# Designing an antibody against 2-oxoglutarate dehydrogenase E1

The target is the 2-oxoglutarate dehydrogenase E1 component from Sphingomonas, possibly only one domain of it.

Target sequence: MKLVDYLEAHSLTHEQFAGILGCSQPTVTRFVHGIRRPSRFLMRRIAEATGGVVTPNDFLDESPPPFQDPPRRHRRTAPGMATA

Starting antibody, heavy and light variable domains: VH: EVQLQESGPSLVKPSQTLSLTCSVTGDSVTRGSWSWIRKFPGNKLEYMGYIYSDGYIYYHPSLKSRISITRDTSKNQHYLQLSSVTTEDTATYYCANDLTGYWGEGTLVTVSA VL: DIVLTQSPATLSVTPGDSVSLSCRASQSIFLQLHWYQQKSHESPRLLIKYASTLQSGIPSRFSGSGSGTDFTLSINSVETEDFGMYFCQQSYDESRTFGGGTKLEIK

Predicted structure:
């Protein structure tokens, strides 16, 4: 399961999950947006924190592109993950 | 459902190598983190080390010269070896899955002449 | 190693009492603190992960709180099956150290 989908399914903000992992909230946000792959150490923490539902393979940038209508930018956004 | 069971000798002589097997059912030893923990007389728990799914191994520094953790994926087992044992290694030894928090039943190992 | 100090070492209580067990870390471990119960002749049982997340099958009278260095396990209205040892464990670094334990015993 992708990290963003796990956080949404469990109603966890990036800040809450960062507290669980012992890292900064911007670090979690970067993992969710695929800007950086977690370190080996943080990948173990993520796997343990999610009960193995989020795995190292869920951070590989090899997923097929999402199907989309012709010449539109398609992107996954995280605004629904934000809280006050 | 995940089940873990330790097996091995209950009595080991000083200076010998303690060898224990953890047999796993209901999950794969290639998934997650698999650890050994021991409980001394007096209820003190010591985390000895683990093997992770990618083959990375951690040993507690106090044991690093004497400990080996390995696995056999075809048998779905992981193993502890502790060399040069003394009476201070007398403890109940547990294997555990760090993802689920499940522990085996534990096995008492006595080190005595 | 990160040291976890559990207090008190022993709690003597009557069933129906509410109790709090303390675990203090030698440095901040954020929420990387877990609670185990071990009854006589049994394996440890995970009660709470990440300071406050109650595990499936654990009675709701158990709760956890705290962050950083100070953590508490609370048992609301102790039942006879709750007597035994309670250990905290940190997962912030690889040493994954345990506290010295608190023995919960009948008064």
């Amino acid at each position: 399961m992708k990290l963003v989908d796990y956080l949404e399914a469990h109603s966890l903000t990036h800040e809450q999950f960062a507290g669980i992992l012992g890292c900064s909230q911007p670090t979690v946000t970067r993992f969710v947006h695929g800007i950086r792959r977690p370190s080996r150490f943080l990948m173990r923490r993520i796997a343990e924190a999610t009960g193995g539902v989020v795995t190292p393979n869920d951070f590989l940038d090899e997923s097929p592109p999402p199907f989309q209508d012709p010449p539109r930018r398609h992107r996954r956004t995280a605004p629904g993950m934000a809280t006050a | 459902e995940v089940q873990l069971q330790e097996s091995g000798p209950s009595l080991v002589k000083p200076s010998q190598t303690l060898s224990l097997t953890c047999s796993v059912t209901g999950d794969s030893v290639t998934r997650g983190s698999w650890s050994w923990i021991r409980k001394f007389p007096g209820n003190k728990l010591e985390y000895m080390g683990y093997i992770y799914s990618d083959g990375y191994i951690y040993y507690h520094p106090s044991l690093k010269s004497r400990i080996s953790i390995t696995r056999d994926t075809s048998k779905n087992q992981h193993y502890l070896q502790l060399s040069s044992v003394t009476t201070e290694d007398t403890a109940t030894y547990y294997c555990a899955n760090d993802l689920t928090g499940y522990w085996g039943e534990g096995t008492l190992v006595t080190v005595s002449a | 190693d990160i040291v976890l100090t559990q207090s008190p070492a022993t709690l003597s209580v009557t069933p129906g009492d509410s109790v709090s067990l303390s675990c203090r870390a030698s440095q901040s471990i954020f929420l990387q603190l877990h609670w185990y119960q071990q009854k006589s002749h049994e394996s440890p049982r995970l009660l709470i992960k990440y300071a406050s997340t109650l595990q499936s099958g654990i009675p709701s009278r158990f709760s956890g709180s705290g962050s950083g260095t100070d953590f508490t396990l609370s048992i609301n209205s102790v039942e006879t099956e709750d007597f035994g040892m309670y250990f905290c464990q940190q997962s912030y670094d690889e040493s994954r150290t345990f506290g010295g334990g608190t023995k919960l015993e009948i008064k």

Every structure and every binding outcome described here is computed, and none has been measured. Residues are numbered sequentially along each chain as shown.

## The light chain's first loop and its neighbours

Does the variant with light Q32D and light K49H weaken or strengthen the association of the binder with the target? It is predicted to weaken it, so the starting design remains the current lead. There, the side chains of light Gln32 (first loop) and light Lys49 (framework) hydrogen-bond to the target's backbone, at Ile20 and Glu48 respectively. Both replacements are shorter, which may put those partners out of reach, but the variant's modelled pose is too uncertain to check.

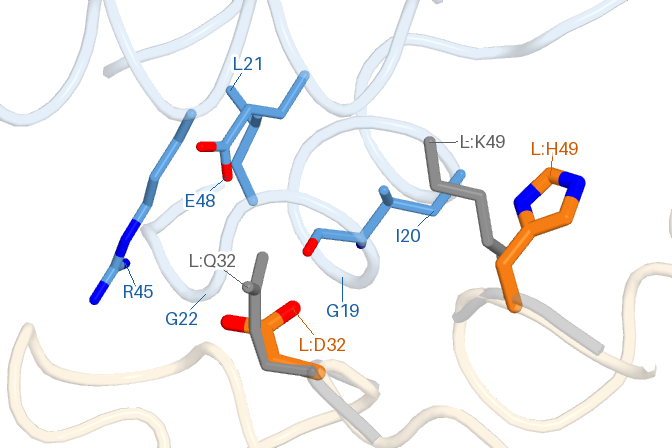
Light Q32D and K49H laid onto the earlier design's pose, near target Ile20, Arg45 and Glu48; old side chains are gray, new ones orange and target residues blue. In every panel, a dashed line is a polar contact in that particular model; a bond that most other predictions lack is treated as absent in the text.

Say we engineered heavy R31I and light F30W into the binder. Gain, loss, or no real change in binding? A loss, by prediction, and the lead stays put. In the lead, heavy Arg31 (first loop) only grazes target Gly51 and Gly52, while light Phe30 (first loop) rests against target Gly22. Contacts this modest don't explain the result, and the new pose can't be read with confidence.

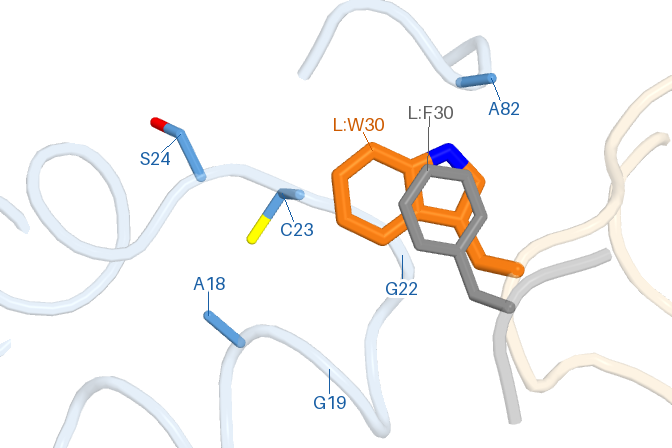
Light F30W beside target Gly19, Gly22 and Cys23.

What's the effect of heavy R31S, heavy L99K and light Y50G on binding to the target? Negative, according to the model; the lead is unchanged. Heavy Leu99 (third loop) had packed against target Glu48, Gly51 and Gly52. Light Tyr50 (second loop) had covered target Ile20 and Ala49, and its side chain had hydrogen-bonded to Ala49's backbone. Glycine has no side chain to do any of that, a probable part of the loss, though three substitutions made together can't be told apart.

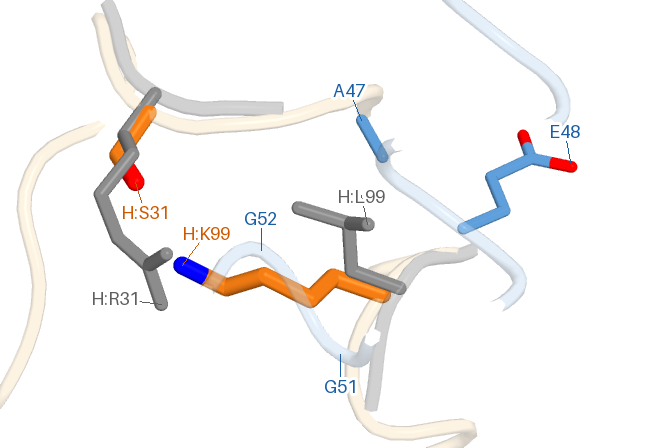
Heavy L99K and R31S laid onto the earlier design's pose, near target Ala47, Glu48, Gly51 and Gly52.

## The heavy chain's second and third loops

What verdict would you give heavy Y56D for binding the target? Favourable; predicted binding goes up, and this variant becomes the current lead. Heavy Tyr56, in the second loop, had packed on target Arg40 and Arg44. Asp56 instead forms a salt bridge with Arg44, and an acid probably suits this positively charged patch better than a neutral ring. The pose also shifts, and heavy Asp98 no longer sits near the like-charged Glu48 of the target.

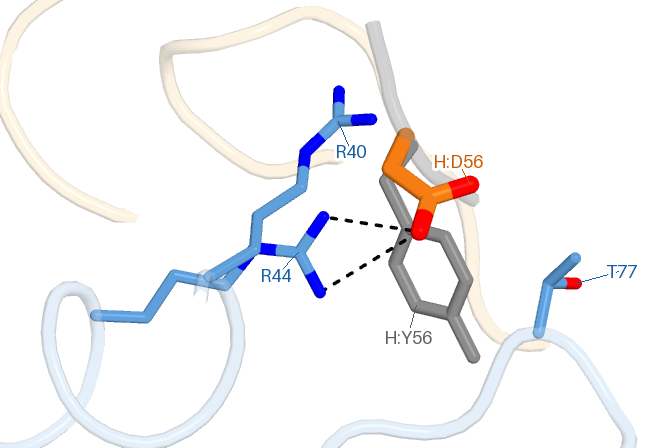
Heavy Y56D, with the old binder laid onto the new pose, near target Arg40, Arg44 and Thr77.

With respect to the target, does the variant with heavy D98N and heavy L99W bind more tightly than the current lead? Yes, much more tightly by prediction, and both substitutions are carried forward. In the third loop, Trp99 keeps leucine's packing on target Glu48, Gly51 and Gly52 and adds Ala47, while Asn98 lightly touches Glu48. Tryptophan's larger surface plausibly helps, but the two changes aren't separated here.

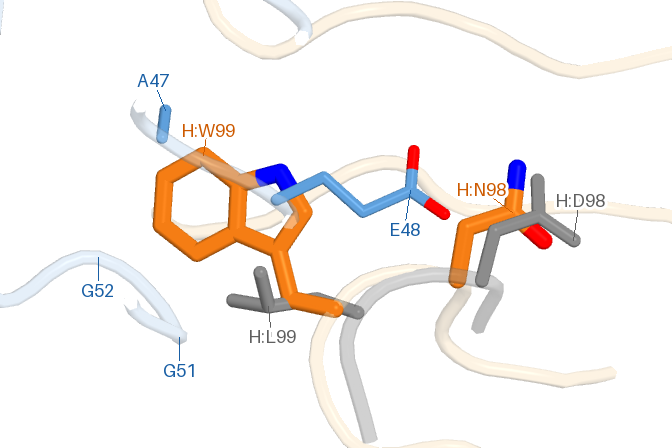
Heavy L99W and D98N beside target Ala47, Glu48, Gly51 and Gly52.

## Where the heavy second loop works with the light chain

May I ask you to tell me whether the variant with heavy D54S and light Y92L binds the target less or more avidly than the current lead? Far less avidly, the model predicts, so the lead stands. Heavy Asp54 (second loop) had formed salt bridges with target Arg40 and Arg44. Light Tyr92 (third loop) had used its backbone to hydrogen-bond with target Arg45. Serine carries no charge to offer the arginines, which may account for much of the damage, but the pair was tested together and the new pose is unreliable.

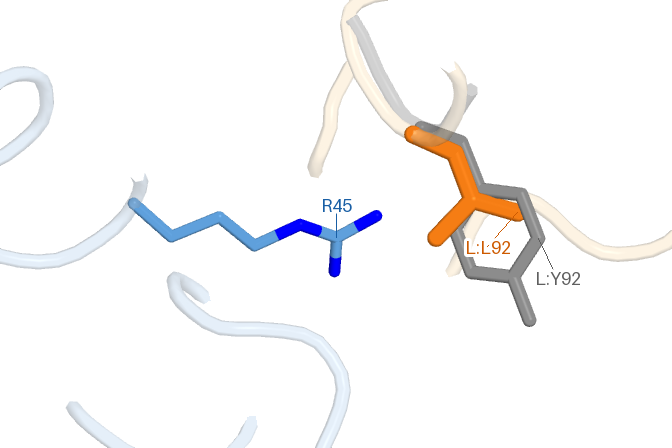
Light Y92L laid onto the earlier design's pose, beside target Arg45.

Does the variant with heavy D54H and light Y50R weaken or strengthen the association? It weakens it greatly, by prediction, and is not kept. The same Asp54 salt bridges are at stake, along with light Tyr50's packing on target Ile20 and Ala49 and its hydrogen bond to Ala49's backbone. Histidine lacks aspartate's dependable negative charge, a likely handicap beside two arginines. No trustworthy pose shows what replaces these contacts.

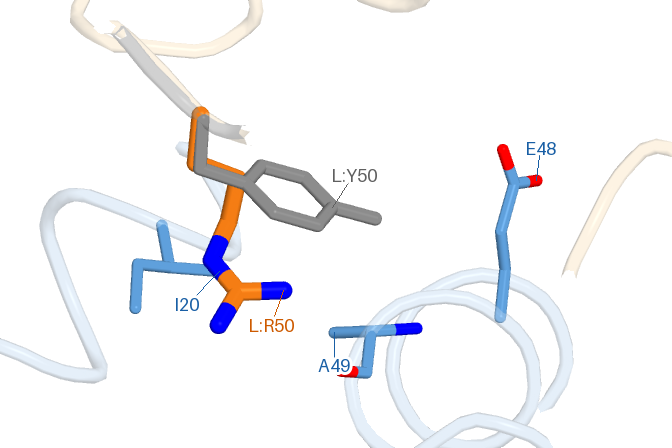
Light Y50R laid onto the earlier design's pose, near target Ile20, Glu48 and Ala49.

Say we engineered heavy D54H again, this time with light Y50D. Gain, loss, or no real change in binding? A large predicted loss; the lead holds. The contacts at risk are the same as before. Swapping arginine for aspartate at light position 50 doesn't rescue the design, which fits a need for the acid at heavy position 54. It isn't proof, since position 50 changes both times.

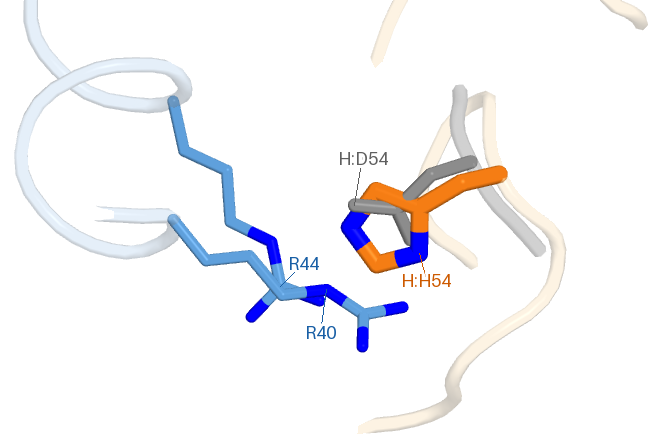
Heavy D54H laid onto the earlier design's pose, beside target Arg40 and Arg44.

## The light chain's third loop

What's the effect of light R96P on binding to the target? Negative, in the computed ranking, and the lead remains. Light Arg96 had formed a salt bridge with target Glu48; Pro96 makes no lasting contact. Light Ser91 gains a backbone hydrogen bond to target Arg45, evidently without making up the difference. Here a single substitution is tested alone, so losing arginine's positive charge is a reasonable suspect.

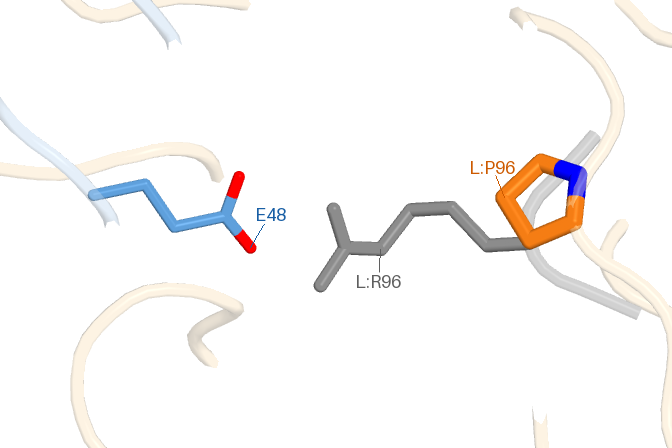
Light R96P beside target Glu48.

What verdict would you give light Y50R with light R96L for binding the target? Unfavourable; predicted binding goes down sharply, and neither substitution is kept. Light Tyr50's contacts with Ile20 and Ala49 and light Arg96's salt bridge with Glu48 are all put at risk. Leucine has no charge with which to answer the target's glutamate, probably one source of trouble, though the uncertain pose leaves the shares unknown.

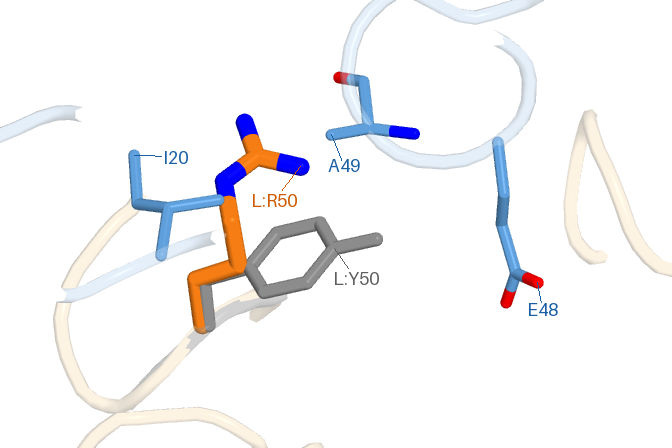
Light Y50R laid onto the earlier design's pose, near target Ile20, Glu48 and Ala49.

With respect to the target, does the variant with heavy Y52R and light R96K bind more tightly than the current lead? No; binding is predicted to be far weaker, and the lead stays. Heavy Tyr52 (second loop) had packed on target Arg44. An arginine there would bring like charge towards like, which may be the main fault. Lysine does keep the positive charge at light position 96, but with no dependable pose its contribution is unclear.

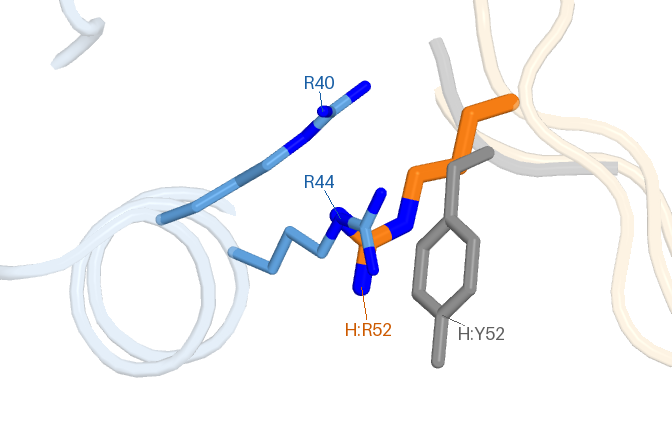
Heavy Y52R laid onto the earlier design's pose, near target Arg40 and Arg44.

May I ask you to tell me whether the variant with light Y50T and light S91E binds the target less or more avidly than the current lead? Much less avidly, by prediction; the lead is retained. Tyr50 had its packing and hydrogen bond to lose, whereas Ser91 had only brushed target Arg45 and Glu48. Glutamate at 91 could attract the first and repel the second, so the contacts don't settle the cause.

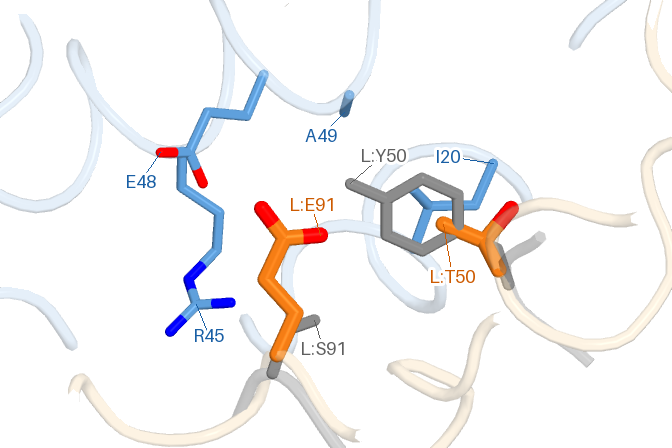
Light Y50T and S91E near target Ile20, Arg45, Glu48 and Ala49.

Does the variant with light S91G and light Y92N weaken or strengthen the association? It does neither, as far as the model can tell, and the lead is left as it was. Gly91 still brushes target Arg45 but loses its touch on Glu48. Asn92 keeps the hydrogen bond to Arg45, presumably because that bond comes from the binder's backbone, not from the side chain that changed.

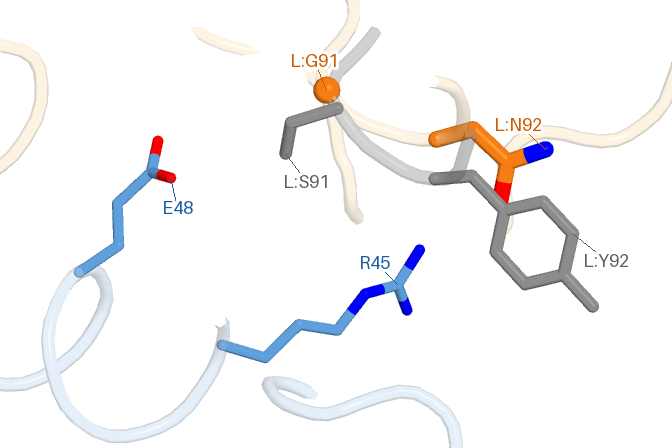
Light Y92N and S91G beside target Arg45 and Glu48.

## Across both chains

Say we engineered heavy W34R and light F30R into the binder. Gain, loss, or no real change in binding? A gain, by prediction, and both changes join the lead. Heavy position 34 (first loop) has no steady target contact before or after. Light Phe30 had none in this lead either, while Arg30 lightly touches target Gly22 and Cys23. Elsewhere, the side chains of heavy Arg31 and light Lys49 gain hydrogen bonds to the backbone of target Gly52 and Ala49, and light Tyr50 loses its own to Ala49. The improvement may come from this rearrangement, but which substitution drives it is unknown.

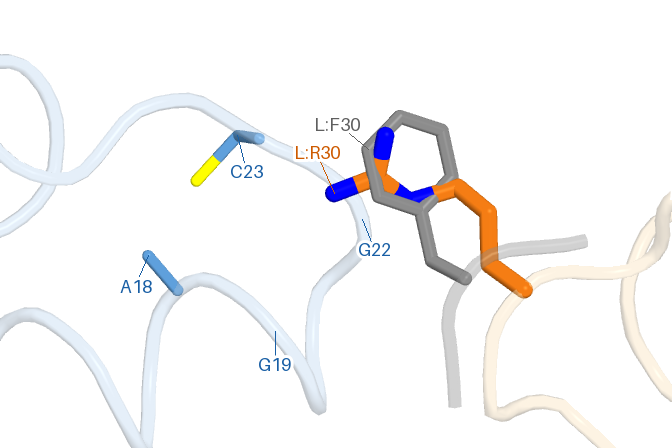
Light F30R near target Ala18, Gly19, Gly22 and Cys23.

What's the effect of heavy D54Q, heavy D56Y and light Y50M on binding to the target? Negative, and strongly so in the prediction; the lead is unchanged. Heavy Asp54 and Asp56 had both formed salt bridges with the target's arginines, and light Tyr50 had packed on Ile20 and Ala49. Removing both negative charges probably hurts, although methionine changes too and the new pose is doubtful.

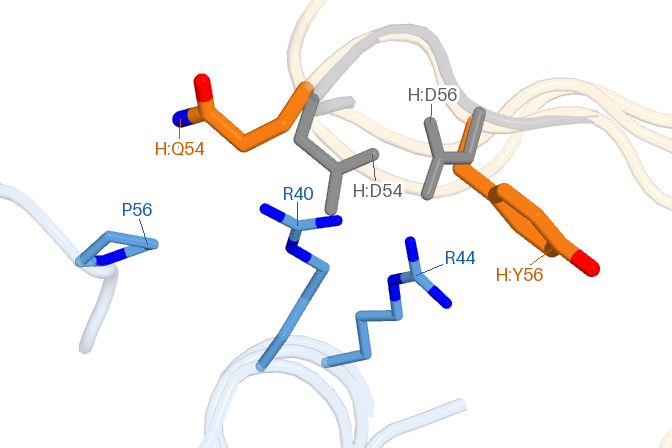
Heavy D56Y and D54Q laid onto the earlier design's pose, near target Arg40, Arg44 and Pro56.

What verdict would you give heavy W99P for binding the target? Unfavourable; predicted binding drops steeply, and the lead keeps its tryptophan. Trp99 had packed on target Ala47, Glu48, Gly51, Gly52 and Thr55; Pro99 packs on Glu48 alone. The pose shifts, heavy Arg31 and Asn98 pick up some packing, and light Lys49 loses its hydrogen bond to Ala49's backbone. Proline's smaller surface likely can't cover the same ground.

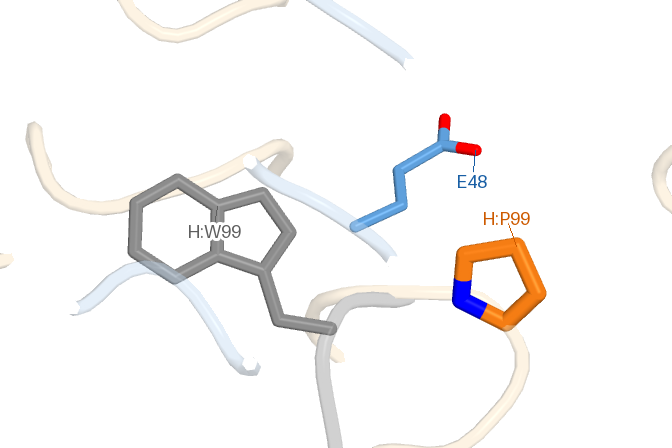
Heavy W99P, with the old binder laid onto the new pose, beside target Glu48.

With respect to the target, does the variant with light Y50N, T53I and Y92K bind more tightly than the current lead? Yes, it is predicted to bind more tightly, and all three changes are carried forward. Asn50 still packs on target Ile20 but gives up Ala49. Ile53 (second loop) grazes Leu12 and Ile20, a sensible match of greasy side chains. Lys92 keeps the backbone hydrogen bond to Arg45. Nearby, light Arg30 gains a hydrogen bond to Cys23's backbone, and light Leu31 gains a backbone-to-backbone one with Gly19 and packs on Ile20. Light Lys49 loses its bond to Ala49. Credit can't be divided among the three.

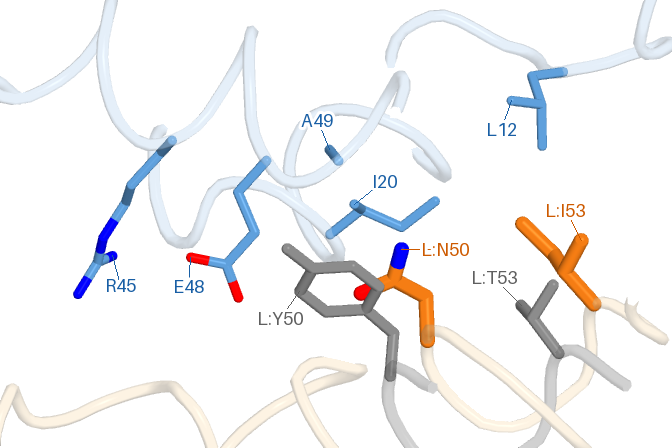
Light Y50N and T53I near target Leu12, Ile20, Arg45, Glu48 and Ala49.

May I ask you to tell me whether the variant with heavy Y52Q, heavy D56Q and light Q32I binds the target less or more avidly than the current lead? Far less avidly, the model predicts, so the lead stands. Heavy Tyr52 had packed on target Arg44, heavy Asp56 had formed salt bridges with Arg40 and Arg44, and light Gln32's side chain had hydrogen-bonded to the backbone of Ile20 and Leu21. Neutral glutamine can't replace aspartate's charge, a likely contributor, but the three losses are entangled and the pose is unclear.

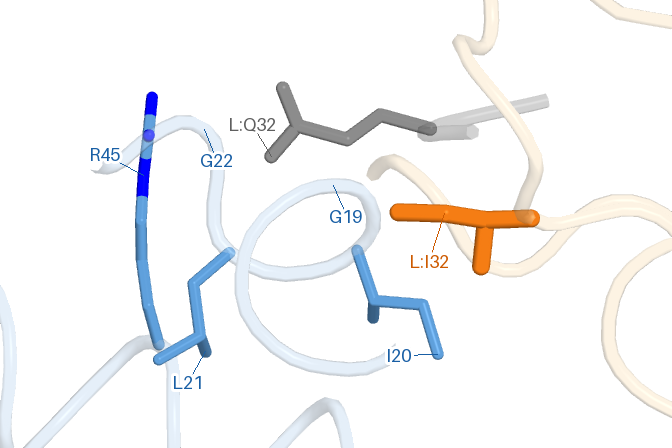
Light Q32I near target Gly19, Ile20, Leu21 and Arg45.

## What this target wants from a binder

The overall best design, predicted to bind far better than the start, carries heavy W34R, Y56D, D98N and L99W with light F30R, Y50N, T53I and Y92K.

Best design, heavy and light variable domains: VH: EVQLQESGPSLVKPSQTLSLTCSVTGDSVTRGSRSWIRKFPGNKLEYMGYIYSDGDIYYHPSLKSRISITRDTSKNQHYLQLSSVTTEDTATYYCANNWTGYWGEGTLVTVSA VL: DIVLTQSPATLSVTPGDSVSLSCRASQSIRLQLHWYQQKSHESPRLLIKNASILQSGIPSRFSGSGSGTDFTLSINSVETEDFGMYFCQQSKDESRTFGGGTKLEIK

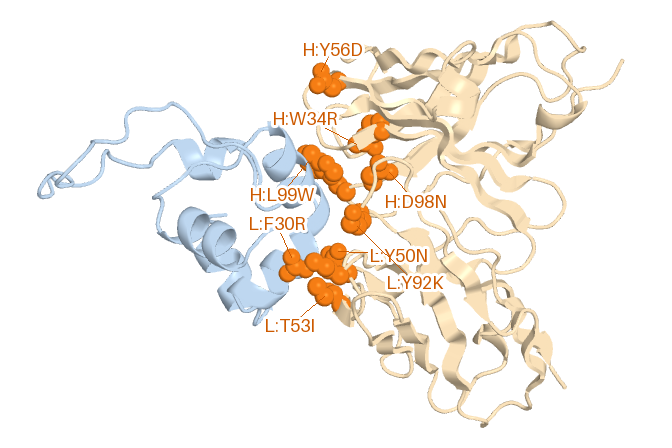
The whole final complex, with the target pale blue, the binder pale orange and the side chains that differ from the start shown as orange spheres.

The predictions favor negative charge facing target Arg40 and Arg44. Aspartate at heavy position 56 helps on its own, and every variant that replaces Asp54 loses heavily, though always in company. Tyrosine at heavy position 52 also looks worth keeping; avoid arginine there.

At heavy position 99, a broad aromatic side chain is favored over the stretch from Ala47 to Gly52, and proline alone is costly. At light position 96, arginine pairs with Glu48, and every replacement tried loses, proline even by itself.

Light Gln32 and Lys49 appear to serve best as side chains that reach the target's backbone, though each was only changed alongside others. Light position 92 is more tolerant, since its backbone makes the contact: asparagine and lysine both appear in variants that hold or gain, while leucine appears only in a losing pair. Light position 50 is less settled. Asparagine belongs to a winning trio, while glycine, arginine, aspartate, threonine and methionine all appear in losing combinations. Arginine at light position 30 is likewise promising but not isolated.